# Mutating a minibinder against a Curtobacterium winged helix-turn-helix protein

The starting design is a 75-residue helical minibinder set against a winged helix-turn-helix DNA-binding protein from an unclassified Curtobacterium.

Target sequence (possibly one domain of the protein): MIRRHSKKALSLTDPSNLTPSLDALASLAKLPAAKIVRYLVEHPNSYYGQIQEATEIPTASVTRYLQDLEANGIITGDLPVDARRGRSVRYSVQADYITATLERIRAELLDGE

Starting binder: MTKEEIKKRLKEARERIEKAKEPDEFEKTQSPGQFLIDVYRNSDEEEKELAKEILDILLDNIEQWLDYIEKKANQ

The binder's second helix lies along target residues Thr19 to Arg38 and also reaches Leu109. Its third helix covers a largely hydrophobic surface including target Leu25, Leu28, Val37, Val41 and Leu102, and forms salt bridges with Arg106.

All structures and binding outcomes here are computed, and none has been tested by experiment. Each step mutates the template, meaning the best design so far, and is compared with it.

## Glu63→Lys + Lys72→Glu

On the binder's third helix, Glu63 pairs with target Arg106, while Lys72 has no lasting partner. The double mutant is predicted to bind more tightly and becomes the template. Lys63 rests against target Leu102, Glu72 bridges to Arg38 despite nearby Glu42, and binder Leu66 gains contact with Ile98. Added packing, the new charge pair or both may be responsible.

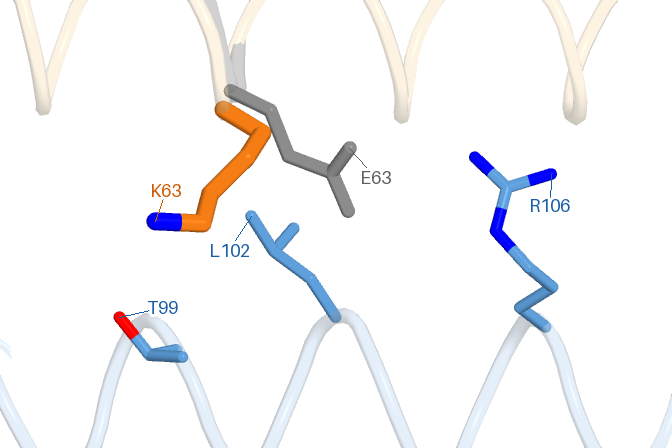
Glu63→Lys beside target Thr99, Leu102 and Arg106, with the old side chain gray, the new one orange and target residues blue. Throughout, dashed lines are the polar contacts of just the one model drawn; the description keeps to bonds found in a majority of the models.

## Tyr40→Ile + Asp60→Glu

Tyr40, on the second helix, spans target Leu22 and Leu109, and Asp60, on the third, pairs with Arg106. This variant falls far behind in the prediction. Ile40 holds no stable contact, Glu60 only grazes Arg106, and binder Arg41 loses its bridge to Asp23. Either the lost ring or the lengthened acid could be costly.

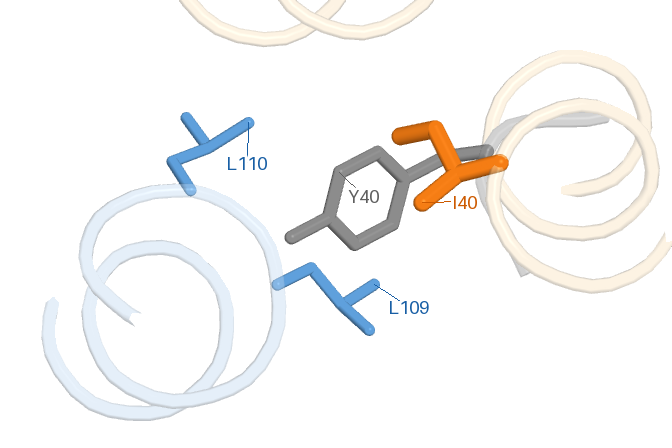
Tyr40→Ile near target Leu109 and Leu110, with the old binder overlaid on the new pose.

## Glu70→Leu

Glu70, late in the third helix, brushes target Val41 and Ala95. Predicted binding is essentially unchanged, and the template stays. Leucine settles against both residues, so added nonpolar contact alone seems insufficient here.

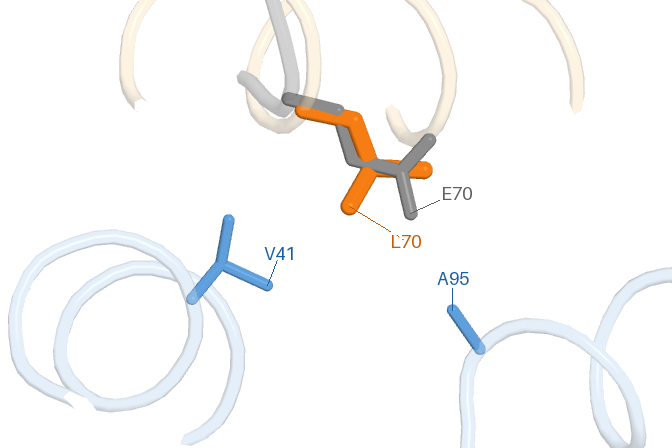
Glu70→Leu beside target Val41 and Ala95.

## Phe26→Val + Glu27→Asp

In the second helix, Phe26 lies against target Ala29 and Ala34, and Glu27 forms a salt bridge with Arg38. The mutant is predicted to bind much more weakly. Val26 just reaches target Leu31, Asp27 has no consistent partner, and Arg38 exchanges binder Glu72 for Glu22. Both replacements are smaller and may lack the necessary reach.

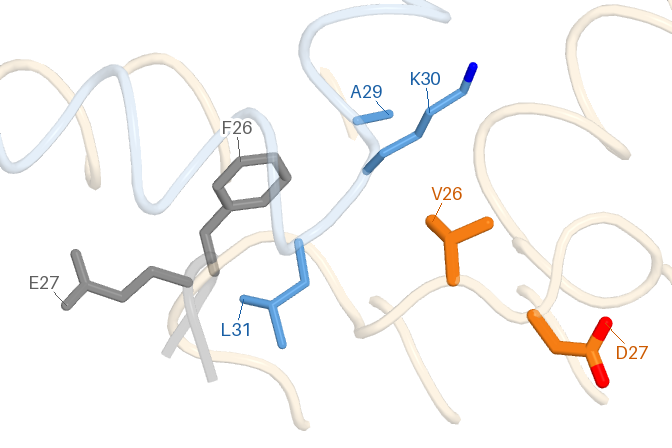
Phe26→Val + Glu27→Asp near target Ala29, Lys30 and Leu31, with the old binder overlaid on the new pose.

## Glu70→Asp

The template still carries Glu70, lightly touching target Val41 and Ala95. Aspartate puts the design far behind in the prediction, and keeps only a faint contact with Val41. That small change hardly explains the drop, though aspartate favors helices less and holds its charge nearer the backbone.

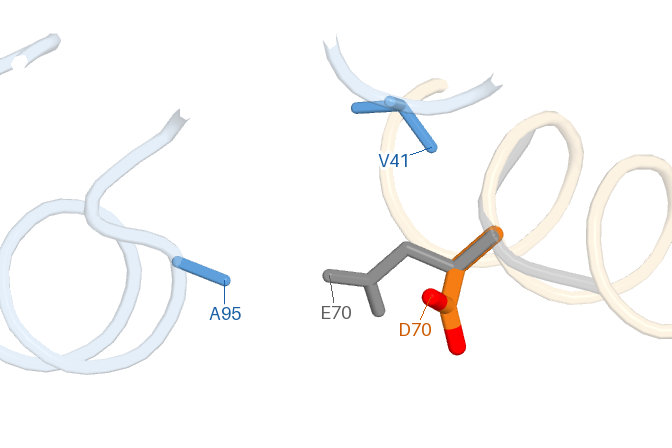
Glu70→Asp beside target Val41 and Ala95.

## Leu59→Pro

Leu59 sits on the third helix among target Leu25, Leu102, Ile105 and Arg106. With proline, predicted binding is far weaker, and the binder cannot be placed reliably. Proline probably both vacates this hydrophobic site and distorts the helix, since it cannot donate a backbone hydrogen bond.

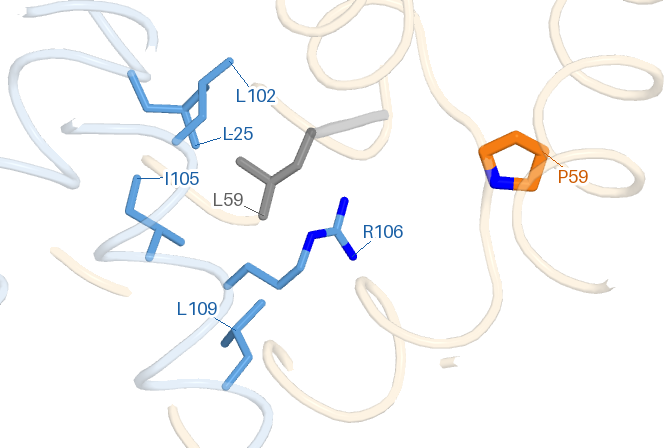
Leu59→Pro amid target Leu25, Leu102, Ile105, Arg106 and Leu109, with the variant overlaid on the earlier pose.

## Glu27→Asp + Lys52→Glu

Glu27 pairs with target Arg38, while Lys52, on the third helix, leans on Leu109 and hydrogen-bonds to its backbone. The pair comes out far behind in the prediction, with no trustworthy binding arrangement. Glutamate cannot donate lysine's hydrogen bond, but Asp27 appears in both this loss and an earlier one, so the cause remains unresolved.

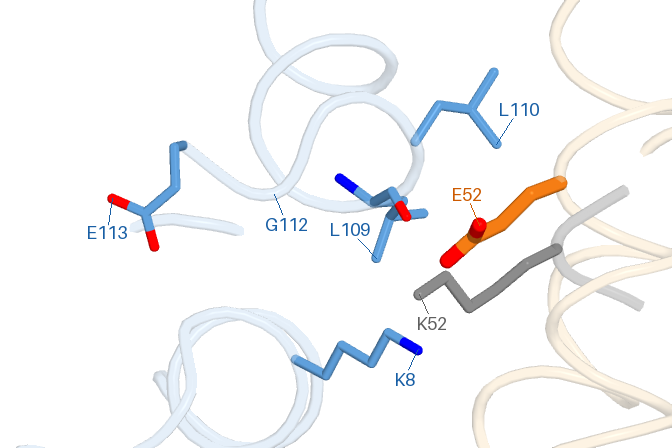
Lys52→Glu near target Lys8, Leu109, Leu110, Gly112 and Glu113.

## Lys28→Met

Lys28, on the second helix, skims target Leu31. The methionine variant is predicted to bind more weakly. Its own contact is equally marginal, but binder Glu27 and Ser31 lose their packing against Arg38 and Ala29, respectively. Although binder Asp24 gains a bridge to Arg38, disturbed neighbors may outweigh it.

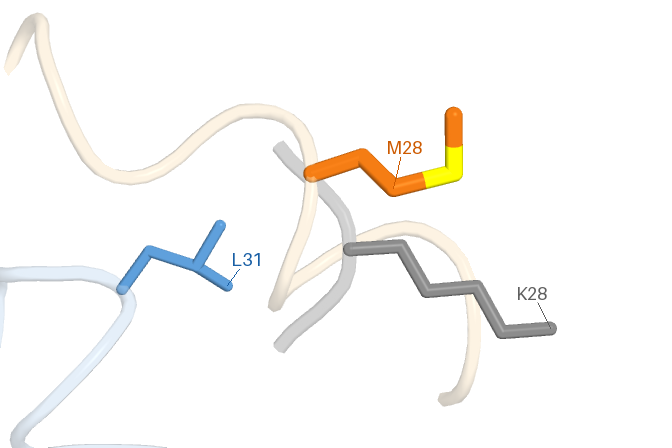
Lys28→Met beside target Leu31.

## Glu70→Ile

Here the glutamate at the edge of target Val41 and Ala95 gives way to a branched, nonpolar residue. The design comes out ahead in the prediction and becomes the template. Ile70 touches the same residues only lightly, so contacts do not explain the gain. Given leucine's neutral result, shape may matter beyond the removal of charge.

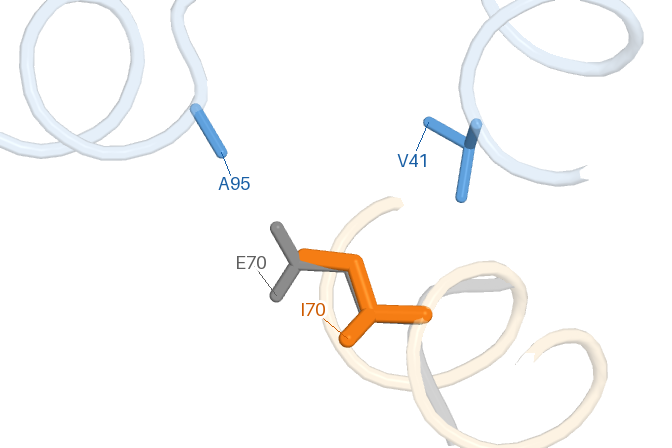
Glu70→Ile beside target Val41 and Ala95.

## Pro23→Ala

Pro23, early in the second helix, makes no sustained contact with the target. Predicted binding weakens with alanine. Ala23 also stays clear, but binder Gln30 loses its hydrogen bond to the Leu31 backbone. Proline's rigidity may help position this helix.

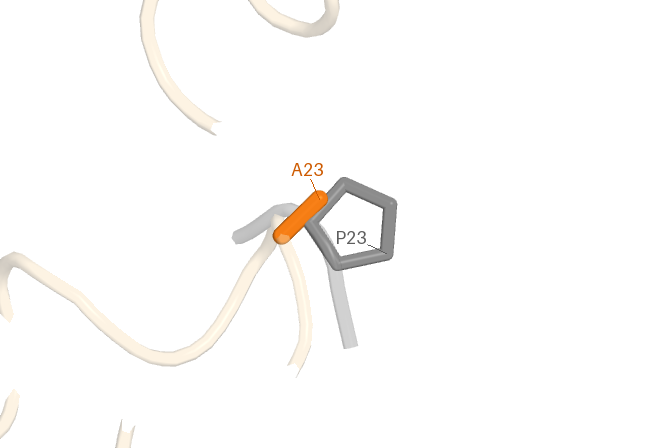
Pro23→Ala, with no target residue close enough to draw.

## Lys28→Ile

Lys28 has only its glancing contact with target Leu31. Isoleucine comes out behind in the prediction. It grazes target Ala29 and Ala34, while binder Phe26 leaves Ala29 and Glu27 loses its Arg38 salt bridge. Both hydrophobic replacements thus appear to unsettle the neighboring glutamate.

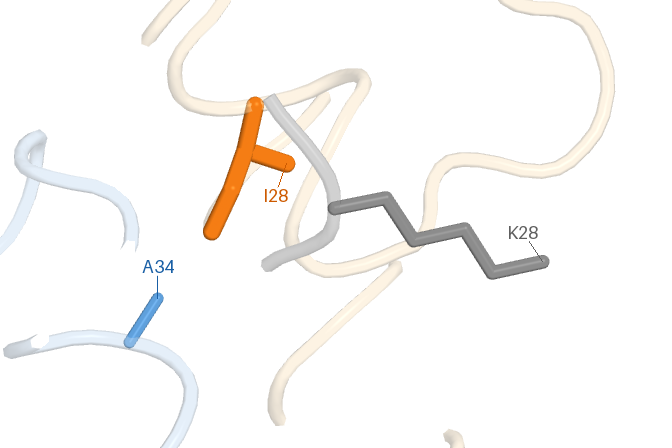
Lys28→Ile near target Ala34, with the old binder overlaid on the new pose.

## Gln30→Ala

From the second helix, Gln30 hydrogen-bonds to the backbone of target Ala29 and Leu31. The alanine variant draws level in the prediction and is not kept. Ala30 nestles against target Ala29 and Lys30, while binder Phe26 and Ser31 leave Ala29. Close packing apparently can substitute for the hydrogen bonds.

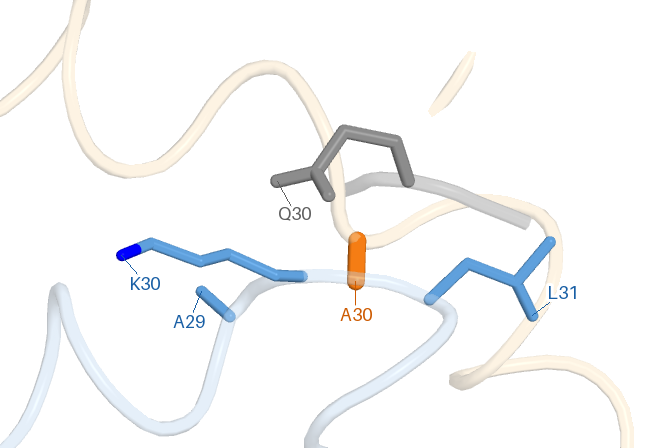
Gln30→Ala near target Ala29, Lys30 and Leu31, with the old binder overlaid on the new pose.

## Tyr40→Phe

Tyr40 contacts target Leu22 and Leu109, and this mutation removes only its hydroxyl. The result is predicted to bind far more weakly. Phe40 keeps Leu109 but loses Leu22, as does binder Arg41, and Ile37 leaves Leu25. Tyrosine's full length or polar tip may seat this region, which also fits the earlier isoleucine variant.

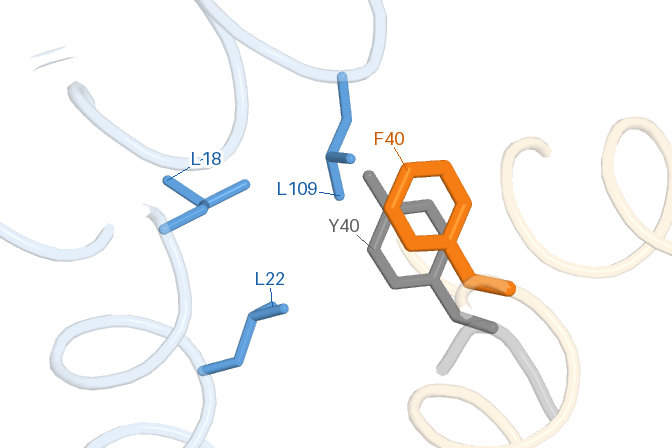
Tyr40→Phe among target Leu18, Leu22 and Leu109.

## Glu27→Leu

Glu27 lies along target Arg38 and pairs with its charge. Leucine leaves the design behind in the prediction. It contacts target Ala34 instead, while binder Phe26 loses both Ala29 and Ala34. Together with the aspartate variants, this suggests a need for both charge and length.

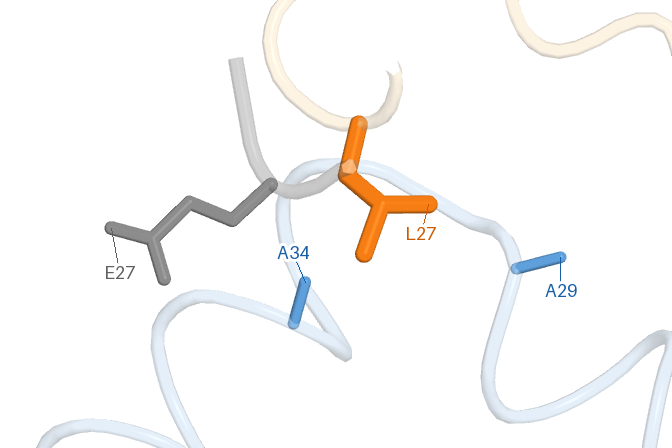
Glu27→Leu near target Ala29 and Ala34, with the old binder overlaid on the new pose.

## Glu27→Leu + Trp65→Met

This step replaces both the Arg38 partner Glu27 and third-helix Trp65, which covers target Leu28, Ala34 and Val37. Predicted binding is much weaker. Leu27 touches Ala34 and Arg38, but Met65 finds no stable contact. Because Leu27 alone costs less, losing the broad tryptophan ring probably adds to the damage.

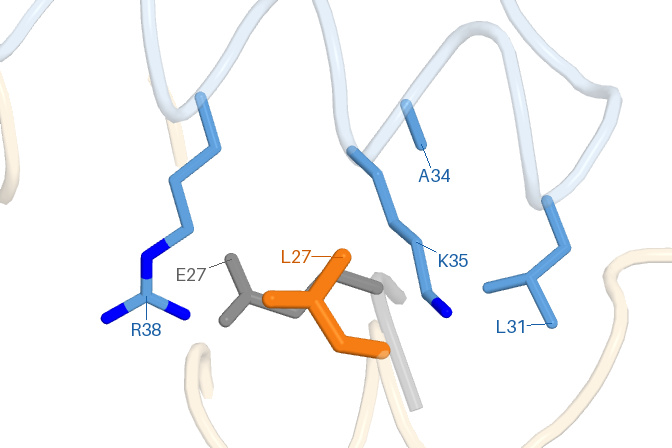
Glu27→Leu among target Leu31, Ala34, Lys35 and Arg38.

## Gln30→Val

Gln30 still hydrogen-bonds to the target backbone at Ala29 and Leu31. The valine variant is predicted to bind more tightly and becomes the template. Val30 presses against target Ala29 and Lys30. Binder Glu27 gains Lys35 and Ile70 closes on Val41, although Phe26 and Ser31 lose their packing. Valine's extra bulk may fit this loop better than alanine does.

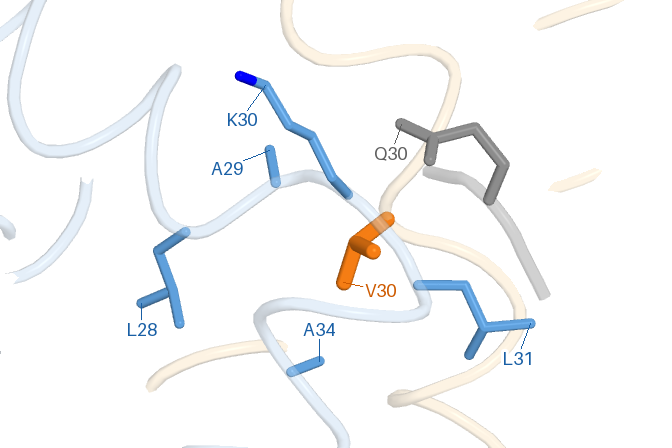
Gln30→Val near target Leu28, Ala29, Lys30, Leu31 and Ala34, with the old binder overlaid on the new pose.

## Ala73→Met

Ala73, near the end of the third helix, meets target Val41 and Glu42. Methionine comes out behind in the prediction. It keeps those partners, but binder Ile70 loses Val41, Trp65 shifts from Leu28 toward Arg38, and Glu27 loses packing against Arg38. The larger side chain may nudge the helix out of place.

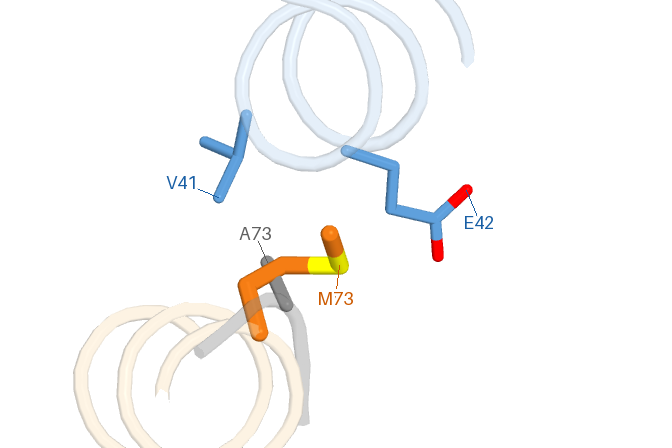
Ala73→Met beside target Val41 and Glu42.

## The resulting design

The best design carries Gln30→Val + Glu63→Lys + Glu70→Ile + Lys72→Glu. It is predicted to bind far more tightly than the starting design, through a confidently modelled interface.

Final binder: MTKEEIKKRLKEARERIEKAKEPDEFEKTVSPGQFLIDVYRNSDEEEKELAKEILDILLDNIKQWLDYIIKEANQ

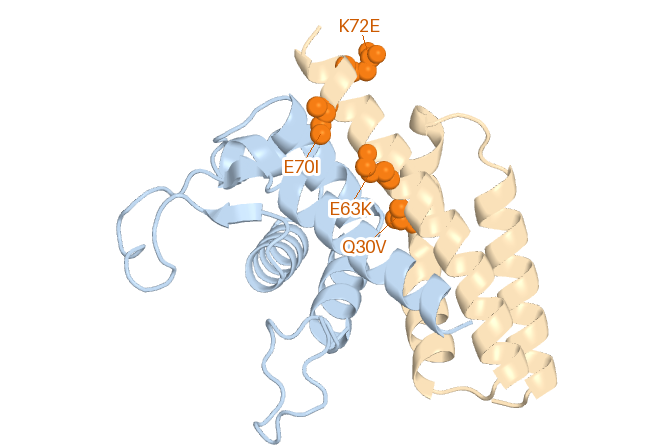
The final complex, with the target pale blue, the binder pale orange and the mutated side chains as orange spheres.

## What the predictions favor

The predictions favor a hydrophobic center, with binder Leu59 against target Leu25, Leu102 and Ile105, Trp65 over Leu28, Ala34 and Val37, and tyrosine at position 40 spanning Leu22 and Leu109. Binder Ile37, Ile62, Leu66 and Ile69 extend this surface, though none was varied. At the margins, the preferred residues are valine at 30 against the target's Ala29–Lys30 loop, and isoleucine at 70 and a small residue at 73 beside Val41.

Around that center, binder Glu27 pairs with target Arg38, Asp56 and Asp60 with Arg106, and Arg41 with Asp23, while Lys52 hydrogen-bonds to the backbone of Leu109 and Gly112. Lys63 and Glu72 are supported only as a pair, and Glu72 has no steady contact in the final model.

The predictions disfavor proline at binder position 59, aspartate at 70, methionine at 73, and the tested replacements of Glu27, Tyr40 and Trp65. They also favor keeping Pro23 and Lys28, which seem to support their neighbors while making little or no contact with the target.